The target was a nucleotidyltransferase from Nanobdella aerobiophila.

Target sequence: MNDLEIIKKVIYDVANEYNIKIDKIILFGSRARGDYREDSDYDILIITEEKIDYNIINDFWISLFDRLTDILHKDIDLILIDKKDFEKKKIYRGFVYYWAEKEGILIK

The binder was a 116-residue nanobody, starting from: QVQLVESGGGLVQPRGSLRLSCAASGFSIFFFDMSWYRQAPGKEREMVSTIGKYRDITNYSDSVKGRFTISRDNAKNTVYLHMNSLKPEDTAVYYCNAERGTYNPWGQGTQVTVSS

This is the structural model for those sequences.
Amino acid sequence: MNDLEIIKKVIYDVANEYNIKIDKIILFGSRARGDYREDSDYDILIITEEKIDYNIINDFWISLFDRLTDILHKDIDLILIDKKDFEKKKIYRGFVYYWAEKEGILIK
Amino acid sequence: QVQLVESGGGLVQPRGSLRLSCAASGFSIFFFDMSWYRQAPGKEREMVSTIGKYRDITNYSDSVKGRFTISRDNAKNTVYLHMNSLKPEDTAVYYCNAERGTYNPWGQGTQVTVSS
């Protein structure tokens, strides 16, 4: 199973455990551009269908981070945002969301 | 404690200049997209300018293009907004913001007033 398939599986497994619905997952940064080293971070943007409950968001983030780092043995840069916020903010070139959509790889 | 503190506001004559500073503490701005917003009395807060963590790419609202310049100094943990050719419609409280998904702290704001 390649790294992107592992990333997808872990994210959906953890999201299901927290009853969180995923809109889409975008790999961005050097790995998406193709100018990475083998020890480069995985830059991952997770877009959820709805805003995540304040009371569980930290636990959800930690669970994702721990499982992904355990499997990939690489540093993970993990960003969470809900679909509504993403759609609103992605139009600004100064935000990471613009570049994730423009240059990122949708993980299917 | 995570904190953003804006400074450099004040009263200025039309066509004057000001430089706003936004000092961050408790976190490094290196990891964030940074932005300036403003809010005039009775209006919604509006985006003025952004400067990205990735490639330091800047964005400006149409109302400030060519007059304002955003910059960042990661070593000083500070973001700047250099404002030139100020107009009465630039009168507002200016806010600094750091953006990274669901975590986006705000400053308390600094007042800019352009007299006639």

The site on the target comprised a loop from Tyr92 to Phe95, nearby helical residues including Lys89, Val96, Tyr97, Trp99 and Glu103, and a strand from Asp77 to Ile81. It also took in Phe28, Gly29, Arg33, Ile57 and Asp85. Numbering is sequential along each chain and follows no antibody scheme.

Each variant made one substitution in the working design, the best found up to that point, and was compared with it. All structures and binding effects came from computation rather than measurement.

## Variant 1: Lys53→Phe

Lys53→Phe in CDR2 made for a better predicted binder. The lysine had no stable contact, whereas the phenylalanine rested against target Val96. The neighbouring binder Tyr54 also gained hydrogen bonds to target Arg33 and the Gly29 backbone. A nonpolar ring probably suited the valine better than a charged chain did, and may have helped seat the loop. Phe53 was carried forward.

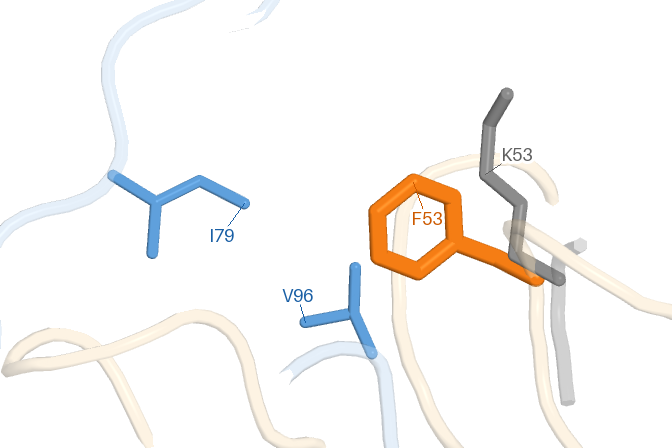
Lys53→Phe beside target Ile79 and Val96, with the old side chain gray, the new one orange and target residues blue. The close-ups each come from a single predicted structure, whose polar contacts are dashed; the text follows the consensus of the predictions, so the two can differ.

## Variant 2: Arg55→Leu

The predicted affinity with Arg55→Leu in CDR2 trailed that of the working design. The arginine lay against target Trp99 and formed a salt bridge with Glu103, although it was close to the target's similarly charged Arg33. Leucine kept only the Trp99 contact, suggesting that the salt bridge outweighed any repulsion. Arg55 was retained.

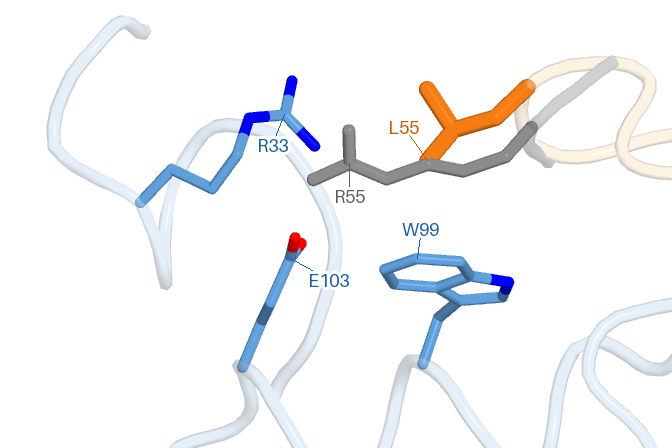
Arg55→Leu with target Arg33, Trp99 and Glu103.

## Variant 3: Asp33→Phe

Asp33→Phe in CDR1 was modelled as a strongly affinity-reducing change. The aspartate sat against target Phe95 and Val96 and hydrogen-bonded to the Val96 backbone. With phenylalanine, the binder could not be placed reliably. The ring could not supply that bond, a plausible cause, and the substitution was dropped.

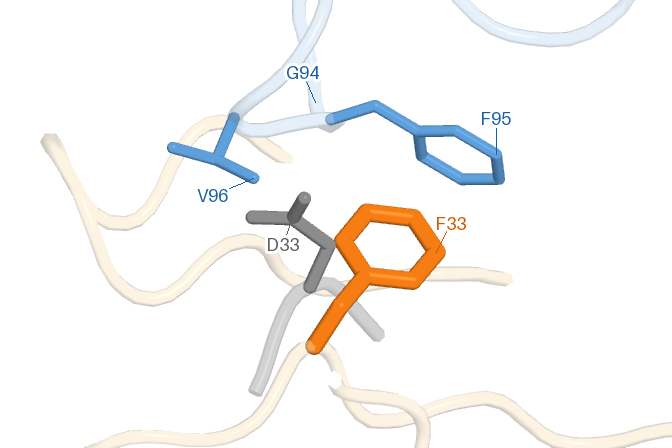
Asp33→Phe with target Gly94, Phe95 and Val96.

## Variant 4: Asp33→Met

Modelling Asp33→Met suggested much poorer binding, and again no dependable pose emerged. Methionine is more flexible than phenylalanine, but it was presumably no better at replacing the carboxylate's bond to the target Val96 backbone. Asp33 stayed.

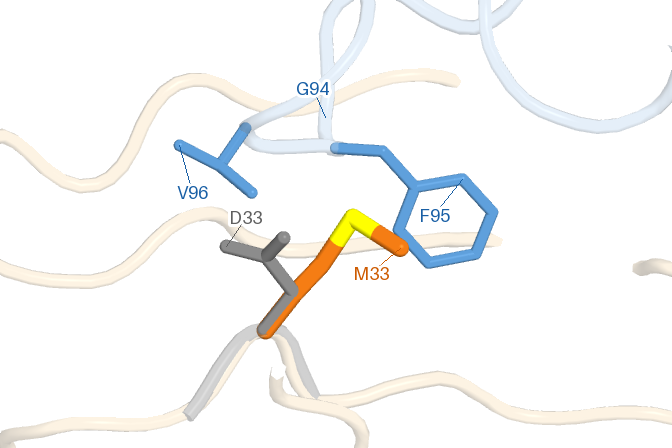
Asp33→Met, laid onto the earlier design's pose, with target Gly94, Phe95 and Val96.

## Variant 5: Asp33→Gly

The computed interface with Asp33→Gly was likely far worse than that of the working design. Glycine lacked the bond to target Val96 and only grazed Gly94 and Phe95. The pose shifted: binder Phe53 gained contact with those two residues, while binder Thr50 lost target Gly94, and binder Tyr54 lost target Phe28 and its bond to Gly29. Excess bulk alone therefore seemed not to explain the losses at this position. The variant was discarded.

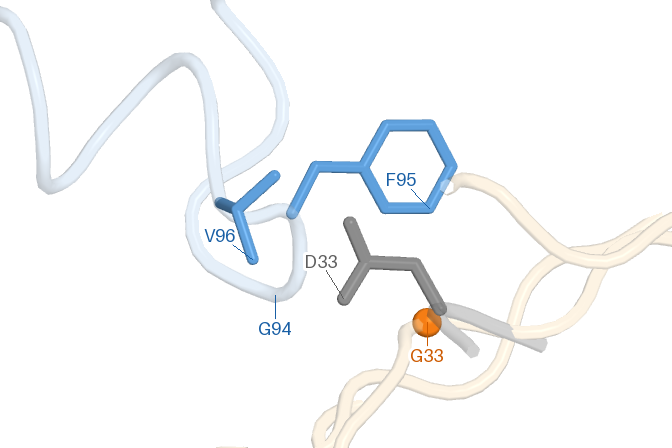
Asp33→Gly with target Gly94, Phe95 and Val96.

## Variant 6: Arg55→Met

The expected consequence of Arg55→Met was weakened binding. Methionine still touched target Trp99 but could not pair with Glu103. Binder Tyr54 also lost its contacts with target Phe28 and Val96 and its bond to Gly29. Length without charge appeared insufficient, and arginine was kept.

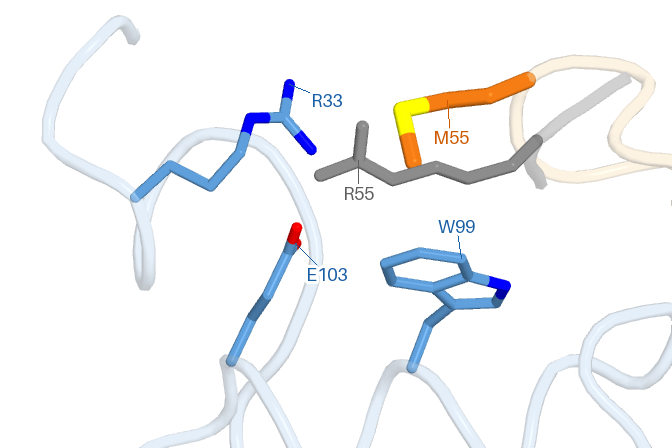
Arg55→Met with target Arg33, Trp99 and Glu103.

## Variant 7: Gly101→Ser

Gly101→Ser in CDR3 made for a far worse binder in the prediction. The glycine backbone had hydrogen-bonded to target Tyr97, whereas the serine variant had no trustworthy placement. There may have been no room for a side chain, or the loop may have needed a backbone shape that favors glycine. Gly101 remained.

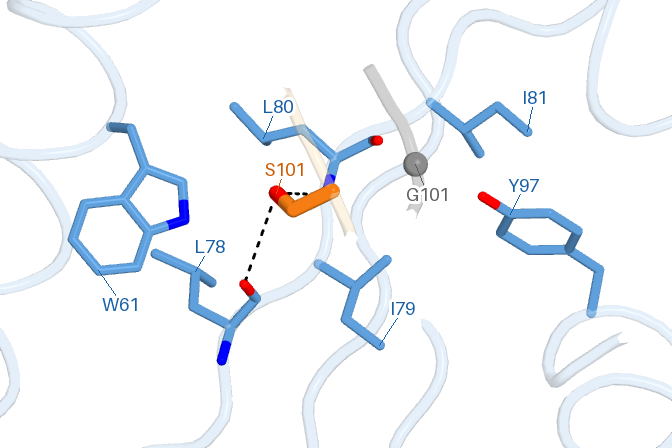
Gly101→Ser with target Trp61, Leu78 to Ile81 and Tyr97.

## Variant 8: Arg55→Gly

The modelled affinity with Arg55→Gly fell below that of the working design. Glycine kept neither the contact with target Trp99 nor the bridge to Glu103. Binder Phe53 also left target Val96, and binder Tyr54 lost target Phe28 and its bond to Gly29, perhaps because the loop became more flexible. The substitution was not adopted.

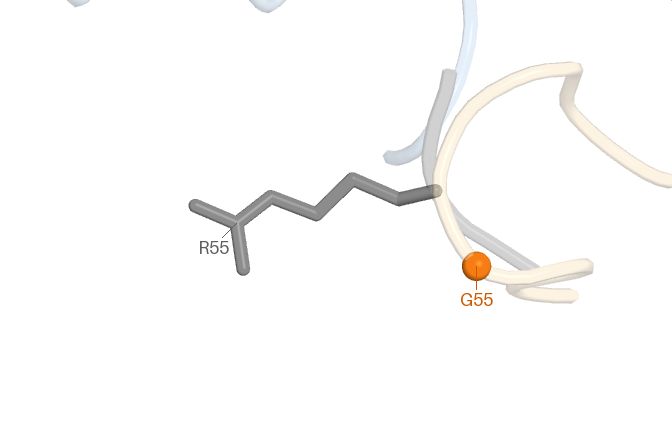
Arg55→Gly, with the old binder laid onto the new pose.

## Variant 9: Ile51→Asn

Ile51→Asn in CDR2 was predicted to be roughly affinity-neutral. Both residues merely brushed target Gly94, which probably explains why exchanging a nonpolar side chain for a polar one mattered little. The working design kept Ile51.

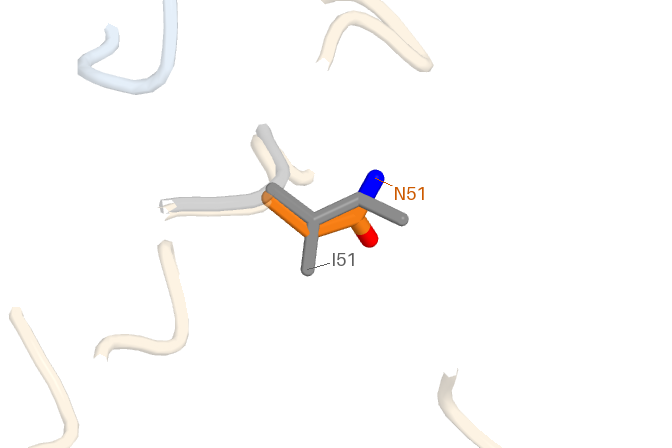
Close-up of Ile51→Asn in the binder.

## Variant 10: Asp33→Ser

Calculations for Asp33→Ser pointed to much poorer binding, with no reliable pose. Serine is small and polar, but its shorter, neutral side chain apparently could not reproduce the aspartate's bond to the target Val96 backbone. Aspartate was again retained.

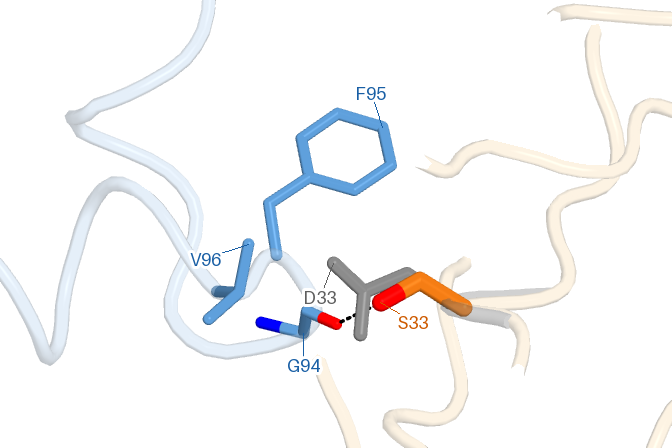
Asp33→Ser with target Gly94, Phe95 and Val96.

## Variant 11: Glu99→Asp

With Glu99→Asp in CDR3, the computed interface was likely better than that of the working design. Both acids lay against target Lys89, Phe95 and Tyr97, forming a salt bridge to the lysine and a hydrogen bond to the tyrosine. The contacts thus did not explain the gain, although a shorter chain might lose less freedom on binding. Asp99 joined Phe53 in the working design.

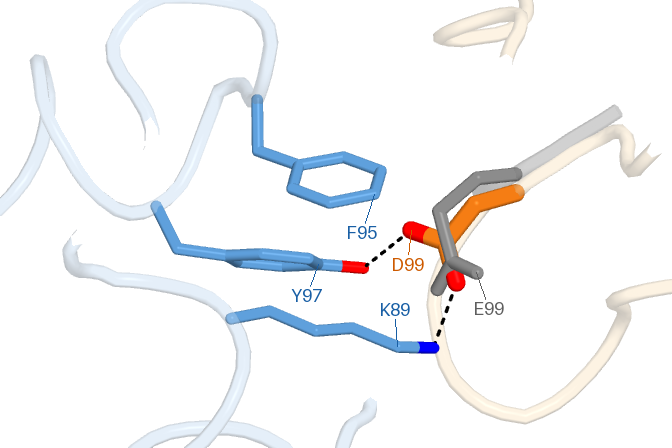
Glu99→Asp with target Lys89, Phe95 and Tyr97.

## Variant 12: Tyr54→Ile

Tyr54→Ile in CDR2 was expected to weaken binding. The tyrosine nestled among target Phe28, Gly29, Val96 and Trp99, with hydrogen bonds to the Gly29 backbone and Arg33. Isoleucine only skimmed Phe28 and Val96. Binder Arg55 also lost target Trp99 and Glu103, although binder Ile57 gained target Arg93. This patch seemed to reward a broad ring with a polar tip, and Tyr54 stayed.

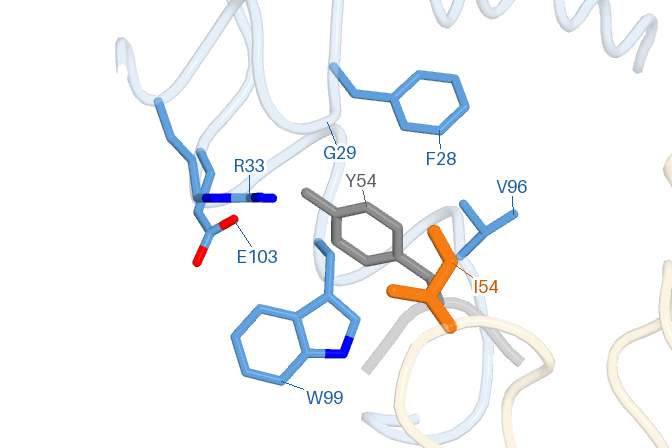
Tyr54→Ile with target Phe28, Gly29, Arg33, Val96, Trp99 and Glu103.

## Variant 13: Asp33→Pro

Asp33→Pro made for a far worse predicted binder. Aspartate had touched target Phe95 and bonded to the Val96 backbone, whereas proline yielded no credible pose. Its side chain cannot form that bond, and its ring may also have distorted CDR1. The variant was set aside.

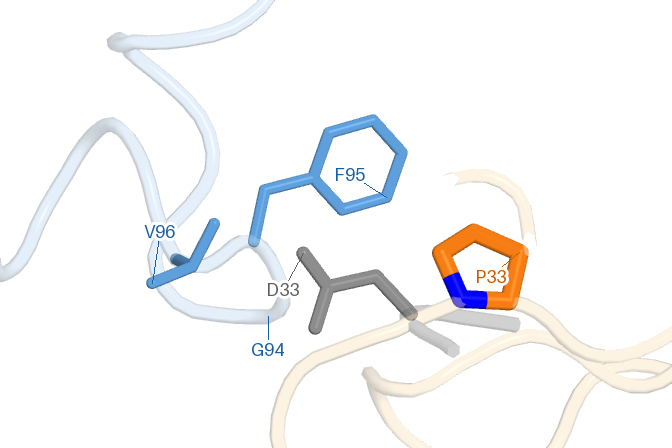
Asp33→Pro with target Gly94, Phe95 and Val96.

## Variant 14: Thr50→Lys

The computed affinity with Thr50→Lys in CDR2 lagged far behind that of the working design. Threonine fitted against target Gly94 and Phe95 and hydrogen-bonded to the Gly94 backbone. The lysine variant could not be positioned with confidence, possibly because a long, charged chain did not fit so close to the target loop. Thr50 was kept.

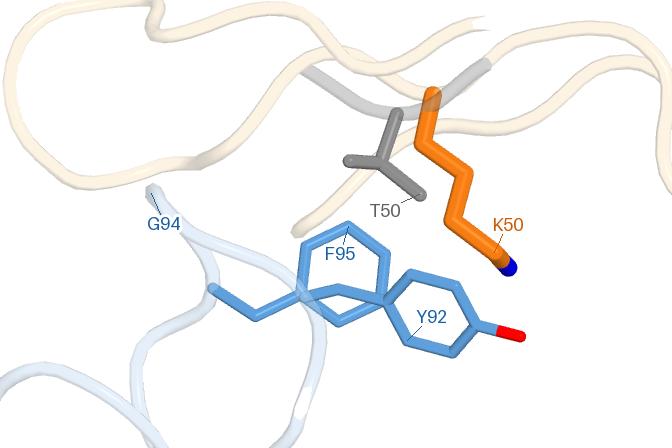
Thr50→Lys with target Tyr92, Gly94 and Phe95.

## Variant 15: Arg55→Lys

Arg55→Lys was modelled as an essentially affinity-neutral change. Lysine preserved the contact with target Trp99, the bridge to Glu103 and the proximity to Arg33. Binder Ile57 and Asn59 gained contacts with target Arg93 and Tyr92, respectively, without evident benefit. Set against the uncharged replacements, this suggested that positive charge mattered more than arginine itself. The working design was unchanged.

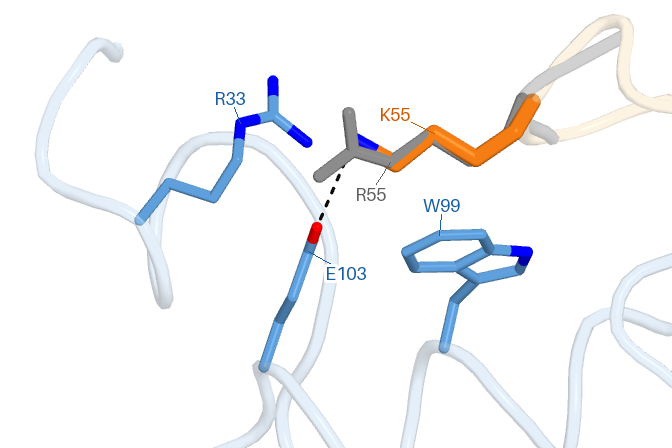
Arg55→Lys with target Arg33, Trp99 and Glu103.

## Variant 16: Ile57→Ala

Modelling Ile57→Ala in the binder's CDR2 suggested better binding. Isoleucine had contacted target Trp99, while alanine met both Trp99 and Arg93. Binder Asn59 gained target Tyr92, and binder Asp99 came near the target's similarly charged Asp85. The smaller residue may have allowed a closer fit, but the Arg93 and Tyr92 contacts had also appeared with Arg55→Lys and so did not fully explain the gain. Ala57 was carried forward.

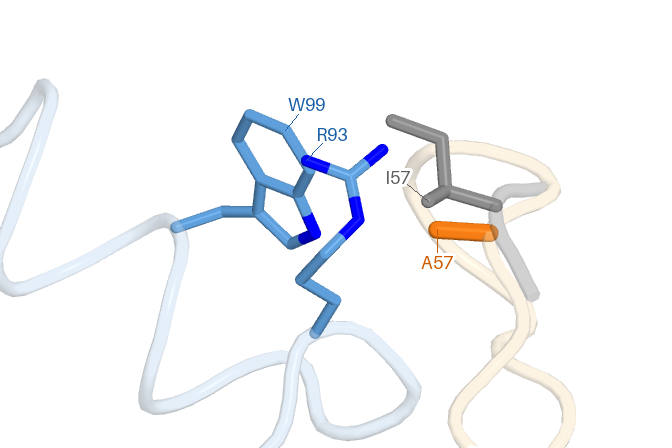
Ile57→Ala with target Arg93 and Trp99.

## Variant 17: Asp99→Leu

The predicted interface with Asp99→Leu was likely far worse than that of the working design. Leucine still lay against target Lys89, Phe95 and Tyr97 and removed the like-charge pairing with Asp85, but gave up the salt bridge and hydrogen bond. Binder Thr102 also lost its packing against target Leu80, while binder Tyr54 gained a bond to target Glu103. Nonpolar contact apparently could not replace the acid's polar interactions, and Asp99 remained.

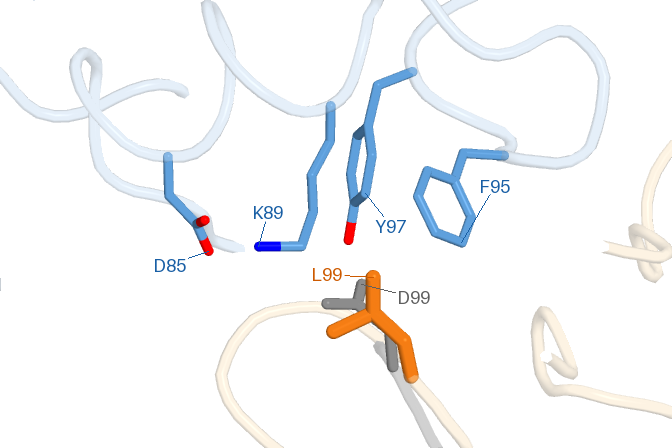
Asp99→Leu with target Asp85, Lys89, Phe95 and Tyr97.

## Variant 18: Thr58→Glu

The expected consequence of Thr58→Glu in CDR2 was largely preserved binding. Threonine made only glancing contact with target Arg93 and Gly94. Glutamate scarcely reached Arg93 and formed no salt bridge despite its opposite charge. Thr58 was retained.

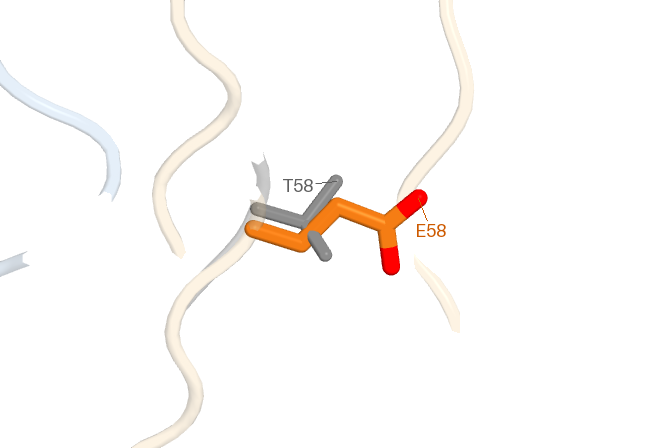
Close-up of Thr58→Glu in the binder.

## The final design and the target's preferences

The best design combined Lys53→Phe, Ile57→Ala and Glu99→Asp. It was predicted to bind far better than the starting nanobody, and its interface was modelled with confidence.

Final sequence: QVQLVESGGGLVQPRGSLRLSCAASGFSIFFFDMSWYRQAPGKEREMVSTIGFYRDATNYSDSVKGRFTISRDNAKNTVYLHMNSLKPEDTAVYYCNADRGTYNPWGQGTQVTVSS

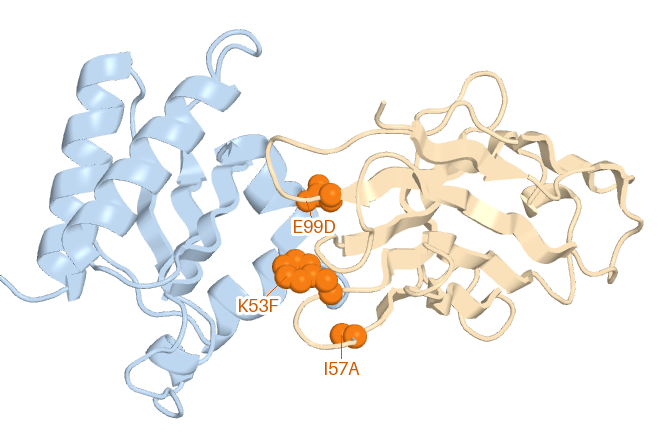
The final complex, with the target pale blue, the binder pale orange and the side chains that differ from the start as orange spheres.

The predictions favored a binder that made close polar contacts around target Gly94 to Tyr97. These came from binder Asp33, Thr50 and the Gly101 backbone, together with an acid at position 99, preferably aspartate, that also paired with target Lys89. In CDR2, they favored phenylalanine at 53 against target Val96, tyrosine at 54 reaching target Gly29 and Arg33, arginine or lysine at 55 opposite target Glu103, and the small alanine at 57. Binder Arg100 and Thr102 engaged the target strand but were not varied, while positions 51 and 58 each tolerated the one substitution tried.

The predictions weighed most heavily against replacing binder Asp33, adding a side chain at 101, placing a long, charged residue at 50 or making 99 nonpolar. Removing the positive charge at 55 or the tyrosine at 54 carried a smaller but clear predicted cost.